How does a small protein grip a surface that mixes an exposed strand, oily patches and charged side chains? The strand offers backbone hydrogen bonds, but any polar group buried along the way needs a partner to replace the water it loses. That is the problem a 65-residue minibinder faces on this glycosyltransferase from Gammaproteobacteria.

The target, possibly one domain of the enzyme: RDLFAPSIGVAESRNKGIKKCKGKYIAFIDSDDLWEPNKLELQYIHLNAGMDIVCSNYVTFSENPMRIKNKRIAPQYIRYNDMLKSNFIGNLTGIYNSDKLGKIYQKKIGHEDYVMWLELIKRAKCCYCVQEYLAKYRESNKSLSGNKLRAIVWQWSIYRKELNMGLISTIYYFSSYIYNGILKRNN

The starting binder: MKIKAKNLSPELTESLERLYKFASEQNDGKPPVISVRVIKDGKKRHIVIGIDPDADNGIEVEELD

Co-folded model of the target and the binder:
């Protein structure tokens, strides 16, 4: 949904960083987003206690980071099946143990971070979500009917093409995805 | 410790410095390695951060473009 065409691409940019970064734990942030000053300390506690993926809740804004637009809340424990029903891990909130899980790169498919976190959580089995809003995501686009339709089509494609999911399971998770999208609007 | 890279926001710098101090205190004064990789992509920069509590050196910042 970012304007990928005029840039070298978010997946390629992040992959350069992933390849060159040093360390056990890997985290991501774009320059137009914000972290709370204590975000990394609070998440580090759980990484140090043995969780292989730790994320947090976050909020969104458009122009003024002091004017919160939406709240994004995840379950305290997120499993692979949960991620199939809704993208609970904000890319700017997730930190993962690359020594245990391997470095996972982003594919140039439009929802690059979601697919990366899906593979990571499949390997880790669980992500712990700190139940505080530790990051602010800058929304660059307002929601349009076309954008929502594109997201729906992409979700189906992820199940069928990227995950090679059987048709019955695809229908189940796709229905859950639609239902969870409705619930996000009501909260 | 102070991070000297001017291409990082003050907020990100503060978060990294707080982690550096906190992780050091949790590891008998032994600081983590923090690796910051900044990749320019048009008007936006993508930042990938690596953290290693088991290594002995400080903070490295590298701009990849």
């Amino acid at each position: 949904r970012d304007l990928f065409a005029p840039s070298i691409g978010v997946a390629e940019s992040r992959n350069k960083g992933i390849k060159k970064c040093k360390g056990k734990y890997i985290a991501f942030i774009d320059s137009d987003d914000l972290w709370e000053p204590n975000k990394l300390e609070l998440q580090y506690i759980h990484l140090n206690a043995g969780m292989d993926i730790v994320c947090s809740n976050y909020v969104t804004f458009s122009e003024n980071p002091m004017r919160i637009k939406n709240k994004r809340i995840a379950p305290q424990y997120i499993r692979y099946n949960d991620m199939l029903k809704s993208n609970f891990i904000g890319n700017l909130t997730g930190i993962y143990n690359s020594d245990k899980l391997g470095k996972i790169y982003q594919k140039k498919i439009g929802h690059e971070d979601y697919v990366m976190w899906l593979e990571l959580i499949k390997r880790a089995k669980c992500c712990y979500c700190v139940q505080e809003y530790l990051a602010k995501y800058r929304e660059s686009n307002k929601s349009l009917s076309g954008n929502k339709l594109r997201a729906i089509v992409w979700q189906w494609s992820i199940y069928r093409k990227e995950l090679n999911m059987g048709l019955i399971s695809t229908i189940y998770y796709f229905s859950s995805y639609i239902y969870n999208g409705i619930l996000k609007r009501n909260n | 410790m102070k991070i000297k890279a001017k291409n990082l926001s003050p907020e990100l710098t503060e978060s990294l410095e707080r982690l550096y101090k906190f992780a050091s205190e949790q590891n008998d004064g032994k600081p983590p390695v923090i690796s910051v990789r900044v990749i320019k992509d048009g008007k936006k920069r993508h930042i990938v951060i690596g953290i290693d509590p088991d290594a002995d050196n400080g903070i490295e910042v590298e701009e990849l473009d």

The binder's second strand pairs with the target's strand, flanked by the binder's first strand and helix. All structures and outcomes here come from computation, not from an assay. Each trial is compared with the parent, the best design so far.

What happens with S15W and D54Q? The binder's helical Ser15 hydrogen-bonds to the backbone of target Glu36, while its loop residue Asp54 grazes target Lys24. The pair ranks lower. Trp15 lies against target Leu34, Trp35 and Pro37, but the hydrogen bond goes, as does packing by binder Leu12 and Glu14. The large ring may crowd its neighbors.

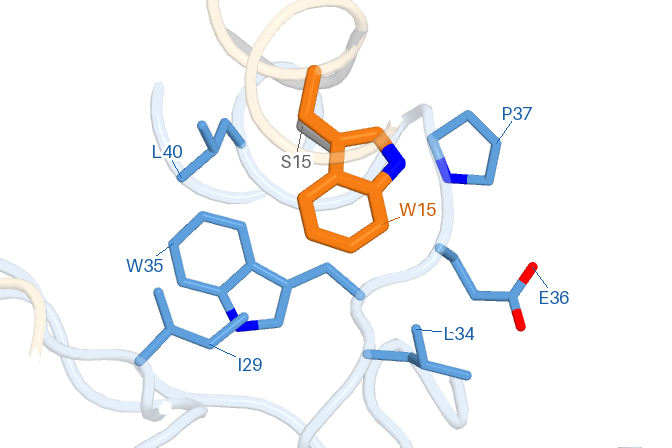
S15W near target Trp35, Glu36 and Pro37, with the old side chain gray, the new one orange and target residues blue. In every panel, a dashed line is a polar contact in that particular model; the text follows the consensus of the predictions, so the two can differ.

How do S35R and I51K fare? On the binder's strands, Ser35 bonds to the backbone of target Lys22, and Ile51 pairs with target Lys24 and Tyr25, resting on the latter. The result is a far poorer predicted binder. It docks differently, with Arg35 pairing with target Tyr25 and Lys51 disengaged. Two added positive charges may be unwelcome beside the target's lysines.

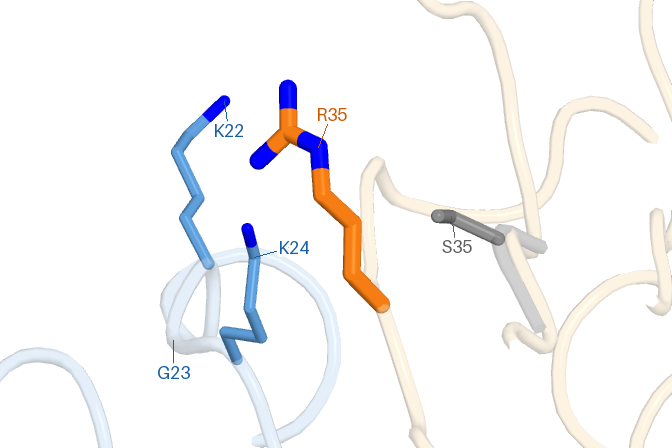
S35R near target Lys22, Gly23 and Lys24, with the old binder overlaid on the new pose.

What about I39M and R45K? First-strand Ile39 covers Ser13, Lys16 and Gly17 of a target helix, and second-strand Arg45 bonds through its backbone to target Ser31. These changes are predicted to be tolerated, without gain, so the parent stays. Met39 still reaches target Ser13 and Gly17, and Lys45 keeps the backbone bonds, which probably explains the tie.

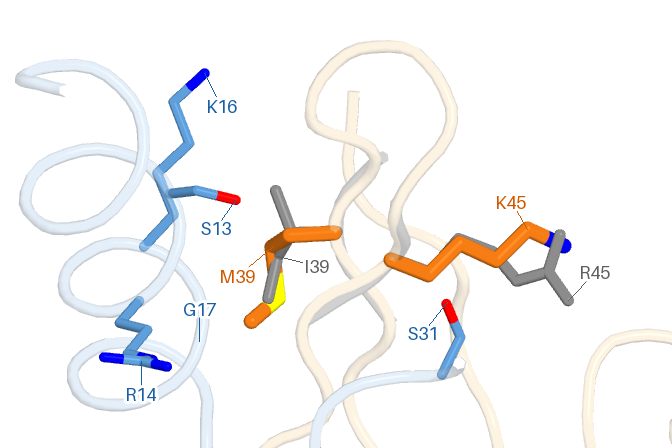
I39M and R45K with target Ser13, Lys16, Gly17 and Ser31.

Where do R37I and L64Y lead? First-strand Arg37 bonds to the backbone of target Lys20 and sits near target Lys22, while third-strand Leu64 touches target Lys16 and Lys20. This design ranks higher and becomes the parent. Ile37 settles against target Gly17, Lys20 and Cys21, and Tyr64 against Lys20. Trading charge repulsion for nonpolar packing is a plausible reason, though the two contributions cannot be separated.

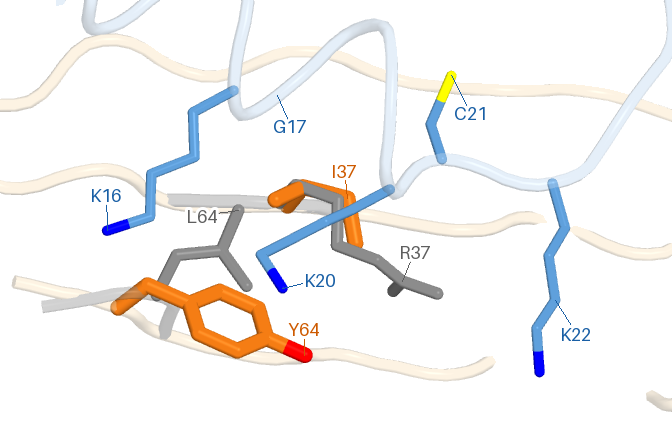
R37I and L64Y among target Lys16, Gly17, Lys20, Cys21 and Lys22.

What follows from L16D and R45Q? The binder's helical Leu16 only brushes target Leu40, and its Arg45 holds target Ser31 by the backbone. The pair is computed to be strongly unfavorable, and no reliable pose emerges. One possibility is that aspartate disrupts the nonpolar packing of the binder's helix.

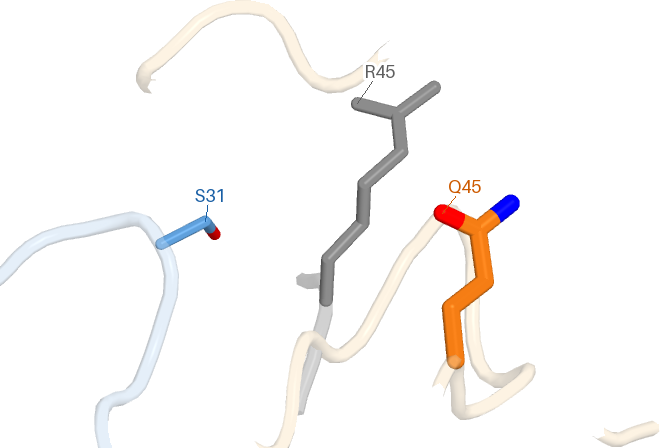
R45Q beside target Ser31, with the variant overlaid on the parent's pose.

How does the interface take I47V and P53W? Second-strand Ile47 pairs with and leans on target Ile29, while Pro53, in the following loop, touches target Lys24, Tyr25 and Tyr44. The design ranks far lower. The binder shifts, and neither new residue keeps a steady contact. Less bulk within the strand, more at its end, or both may unseat it.

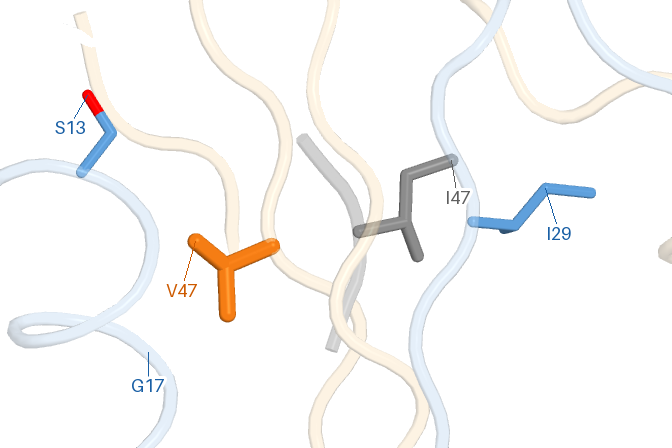
I47V with target Ser13, Gly17 and Ile29.

And I39Q with I49M? Binder Ile39 rests on the target helix around Gly17, while binder Ile49 pairs with target Ala27 and touches target Trp35. This combination is predicted to be very damaging. In a shifted pose, Gln39 pairs with target Ile29 and Ser31 and Met49 loses its hold, suggesting that the first strand takes over the second's partners.

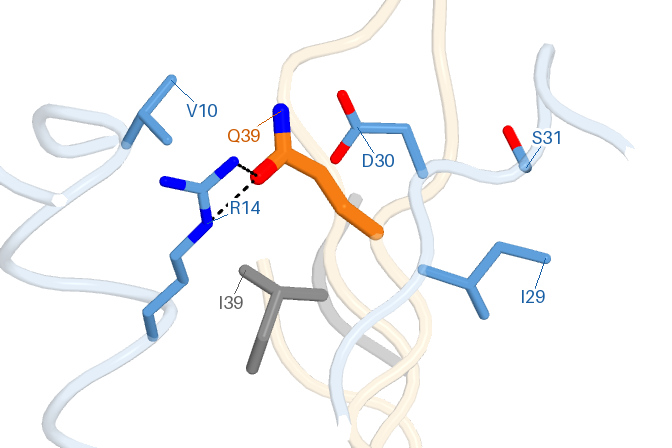
I39Q near target Ile29, Asp30 and Ser31, with the old binder overlaid on the new pose.

What do E14M and I37Q do? The binder's helical Glu14 touches target Pro37, and its Ile37 covers target Gly17, Lys20 and Cys21. They give a poorer predicted binder. Both new residues keep the same partners, so contacts alone do not explain it, though polar glutamine may suit that patch less well.

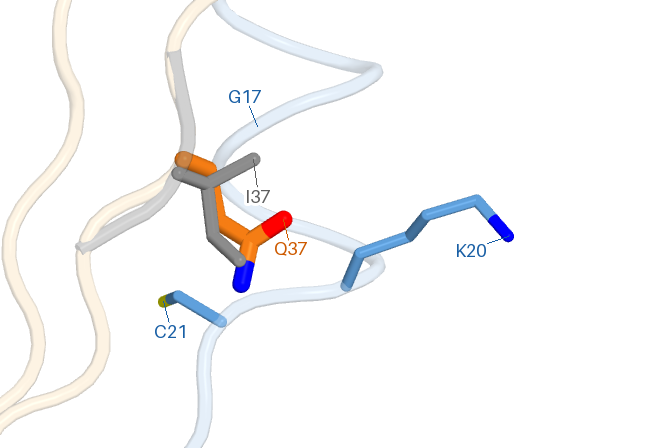
I37Q against target Gly17, Lys20 and Cys21.

What comes of G50A and D54R? Second-strand Gly50 skims target Cys21, Lys22, Gly23 and Tyr25, and binder Asp54 forms a salt bridge with target Lys24. The variant ranks far lower. Neither replacement holds a steady contact. The methyl group may lack room, and arginine could turn an attraction into a repulsion.

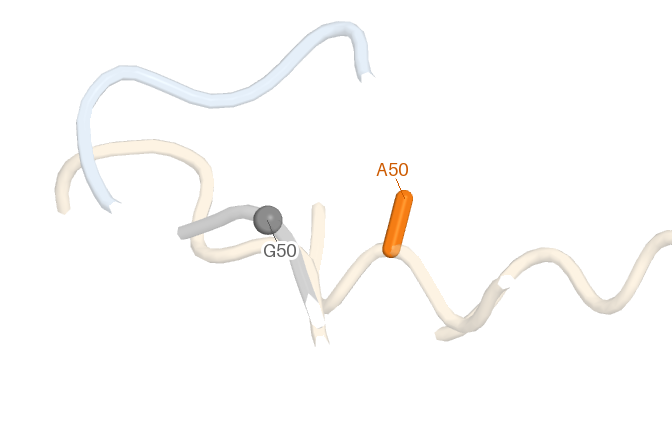
G50A, with the old binder overlaid on the new pose and no target residue near enough to draw.

How about S35V with G50I? Binder Ser35 touches target Cys21 and bonds to the backbone of target Lys22, both also skimmed by binder Gly50. The changes are computed to be highly unfavorable. The binder adopts another pose, with Val35 pairing with target Tyr25 and Ala27 and Ile50 disengaged. Crowding, or loss of the serine hydroxyl, could be responsible.

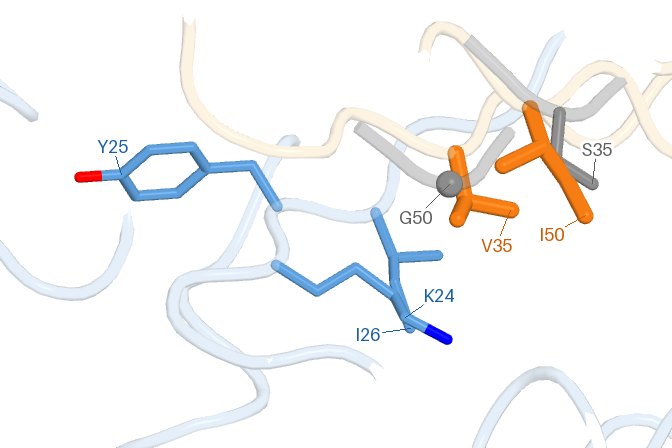
S35V and G50I near target Lys24, Tyr25 and Ile26, with the old binder overlaid on the new pose.

What is the effect of E14P and R45L? Binder Glu14 leans on target Pro37, and binder Arg45 bonds to target Ser31. This is a much poorer predicted binder. Leu45 retains the backbone bonds, while Pro14 hardly reaches target Pro37. Such modest differences explain little, but proline lacks an amide hydrogen and may disturb the binder's helix.

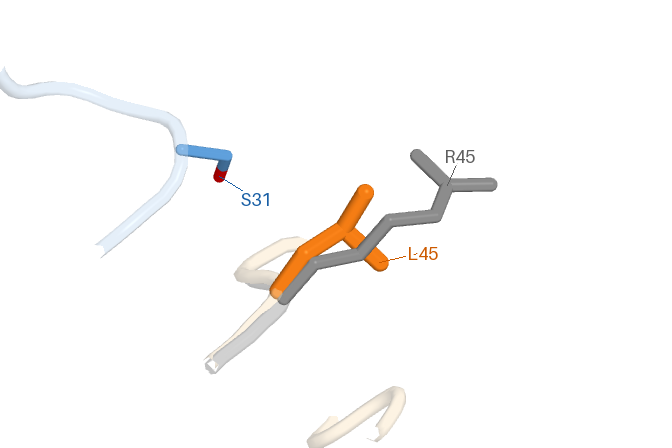
R45L beside target Ser31.

Where do R18L and D65W land? The binder's helical Arg18 touches target Pro37 and Asn38 and forms a salt bridge with target Glu41, while its terminal Asp65 bonds through the backbone to target Lys16. They rank lower. Trp65 keeps that bond, but Leu18 reaches only Pro37, making the lost salt bridge a likely cause.

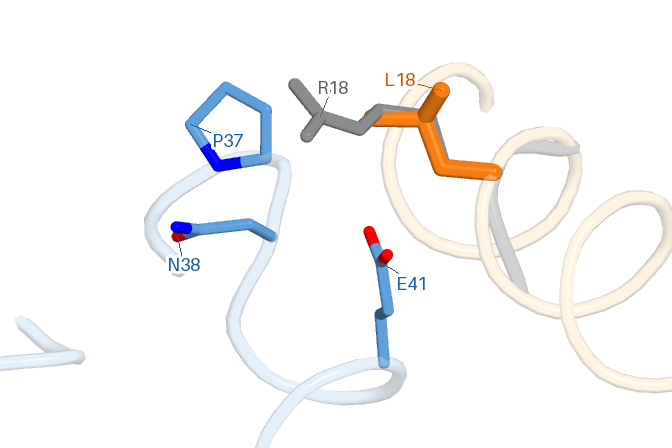
R18L with target Pro37, Asn38 and Glu41.

What if the second strand takes K44R and H46N? Its Lys44 forms a salt bridge with target Asp32, and its His46 touches target Val10 and Ser13 while bonding to target Asp30. The pair is predicted to be severely damaging. The pose shifts, leaving Arg44 grazing target Ser31 and Asn46 grazing target Ser13. The aspartates may require a particular geometry as well as polar partners.

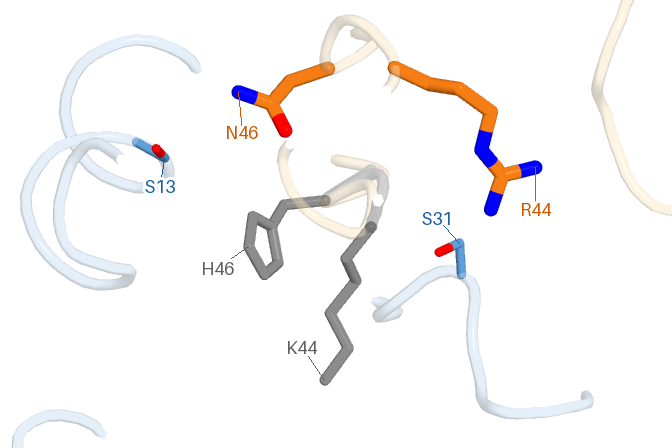
H46N and K44R near target Ser13 and Ser31, with the old binder overlaid on the new pose.

How do V33F and V36P play out? Both valines lie in the binder's first strand, without steady target contacts. The changes are computed to be favorable and are carried forward. Phe33 meets target Lys22, which loses its salt bridge to binder Glu60, and Pro36 stays off the interface. The ring may pack along the lysine's hydrocarbon stem, or proline may discourage alternative strand pairing.

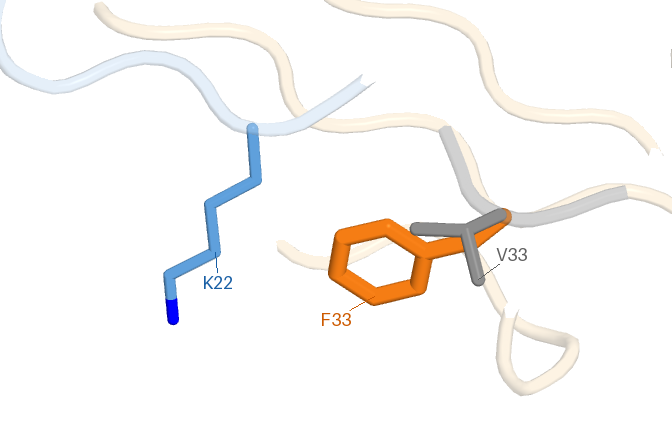
V33F beside target Lys22.

What about Y20F and K43D? Neither the binder's helical Tyr20 nor its loop residue Lys43 steadily touches the target. The design ranks about level, and the parent stays. The replacements also make no lasting contact, which is probably why they matter little.

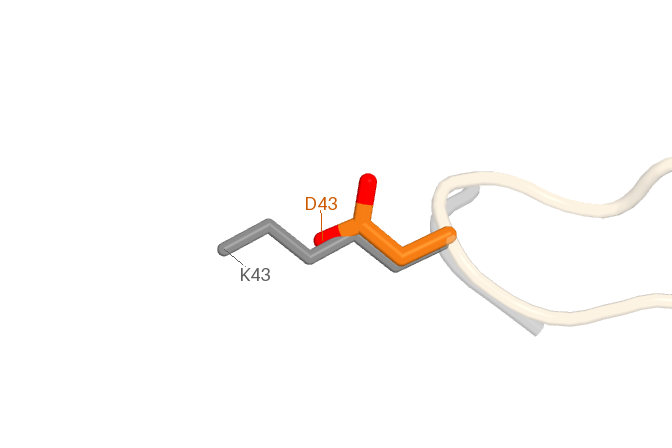
K43D, with no target residue near enough to draw.

What happens with K44A and G50L? Binder Lys44 now forms salt bridges with target Asp30 and Asp32, and binder Gly50 brushes target Cys21, Lys22 and Tyr25. The variant ranks far lower and cannot be placed reliably. Alanine cannot supply the charge and leucine may not fit, so either could be the cause.

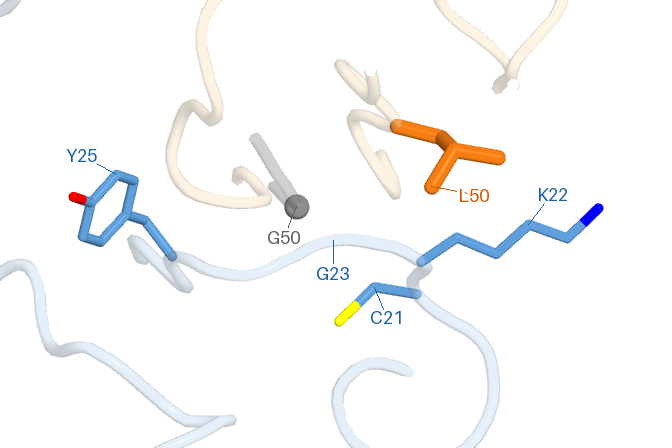
G50L near target Cys21, Lys22, Gly23 and Tyr25, with the variant overlaid on the parent's pose.

The best design carries V33F, V36P, R37I and L64Y, ranks higher than the start and has a confidently predicted interface: MKIKAKNLSPELTESLERLYKFASEQNDGKPPFISPIVIKDGKKRHIVIGIDPDADNGIEVEEYD

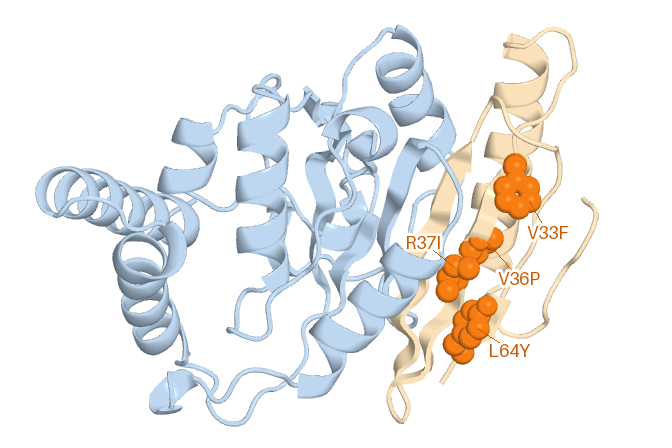
The final complex, with the target pale blue, the binder pale orange and side chains that differ from the start as orange spheres.

For this target, the predictions favor a strand whose positions 45, 47, 49 and 51 pair with the target backbone between Lys24 and Ser31, with branched nonpolar side chains at 47 to 49 and 51, and glycine at 50. They favor keeping binder Lys44 and His46 by the target's aspartates, Arg18 opposite target Glu41, and small hydrogen-bonding serines at 15 and 35. Nonpolar residues at binder positions 37 and 39 suit the helix around target Gly17, and aromatics at 33 and 64 may suit the nearby lysines. Binder Leu12, Leu19 and Phe22 add packing but remain untested.

Because the changes come in pairs, the warnings are inferences: avoid bulk at binder positions 15, 50 and 53, new positive charge beside the target's lysines, and proline at 14 or aspartate at 16 in the binder's helix.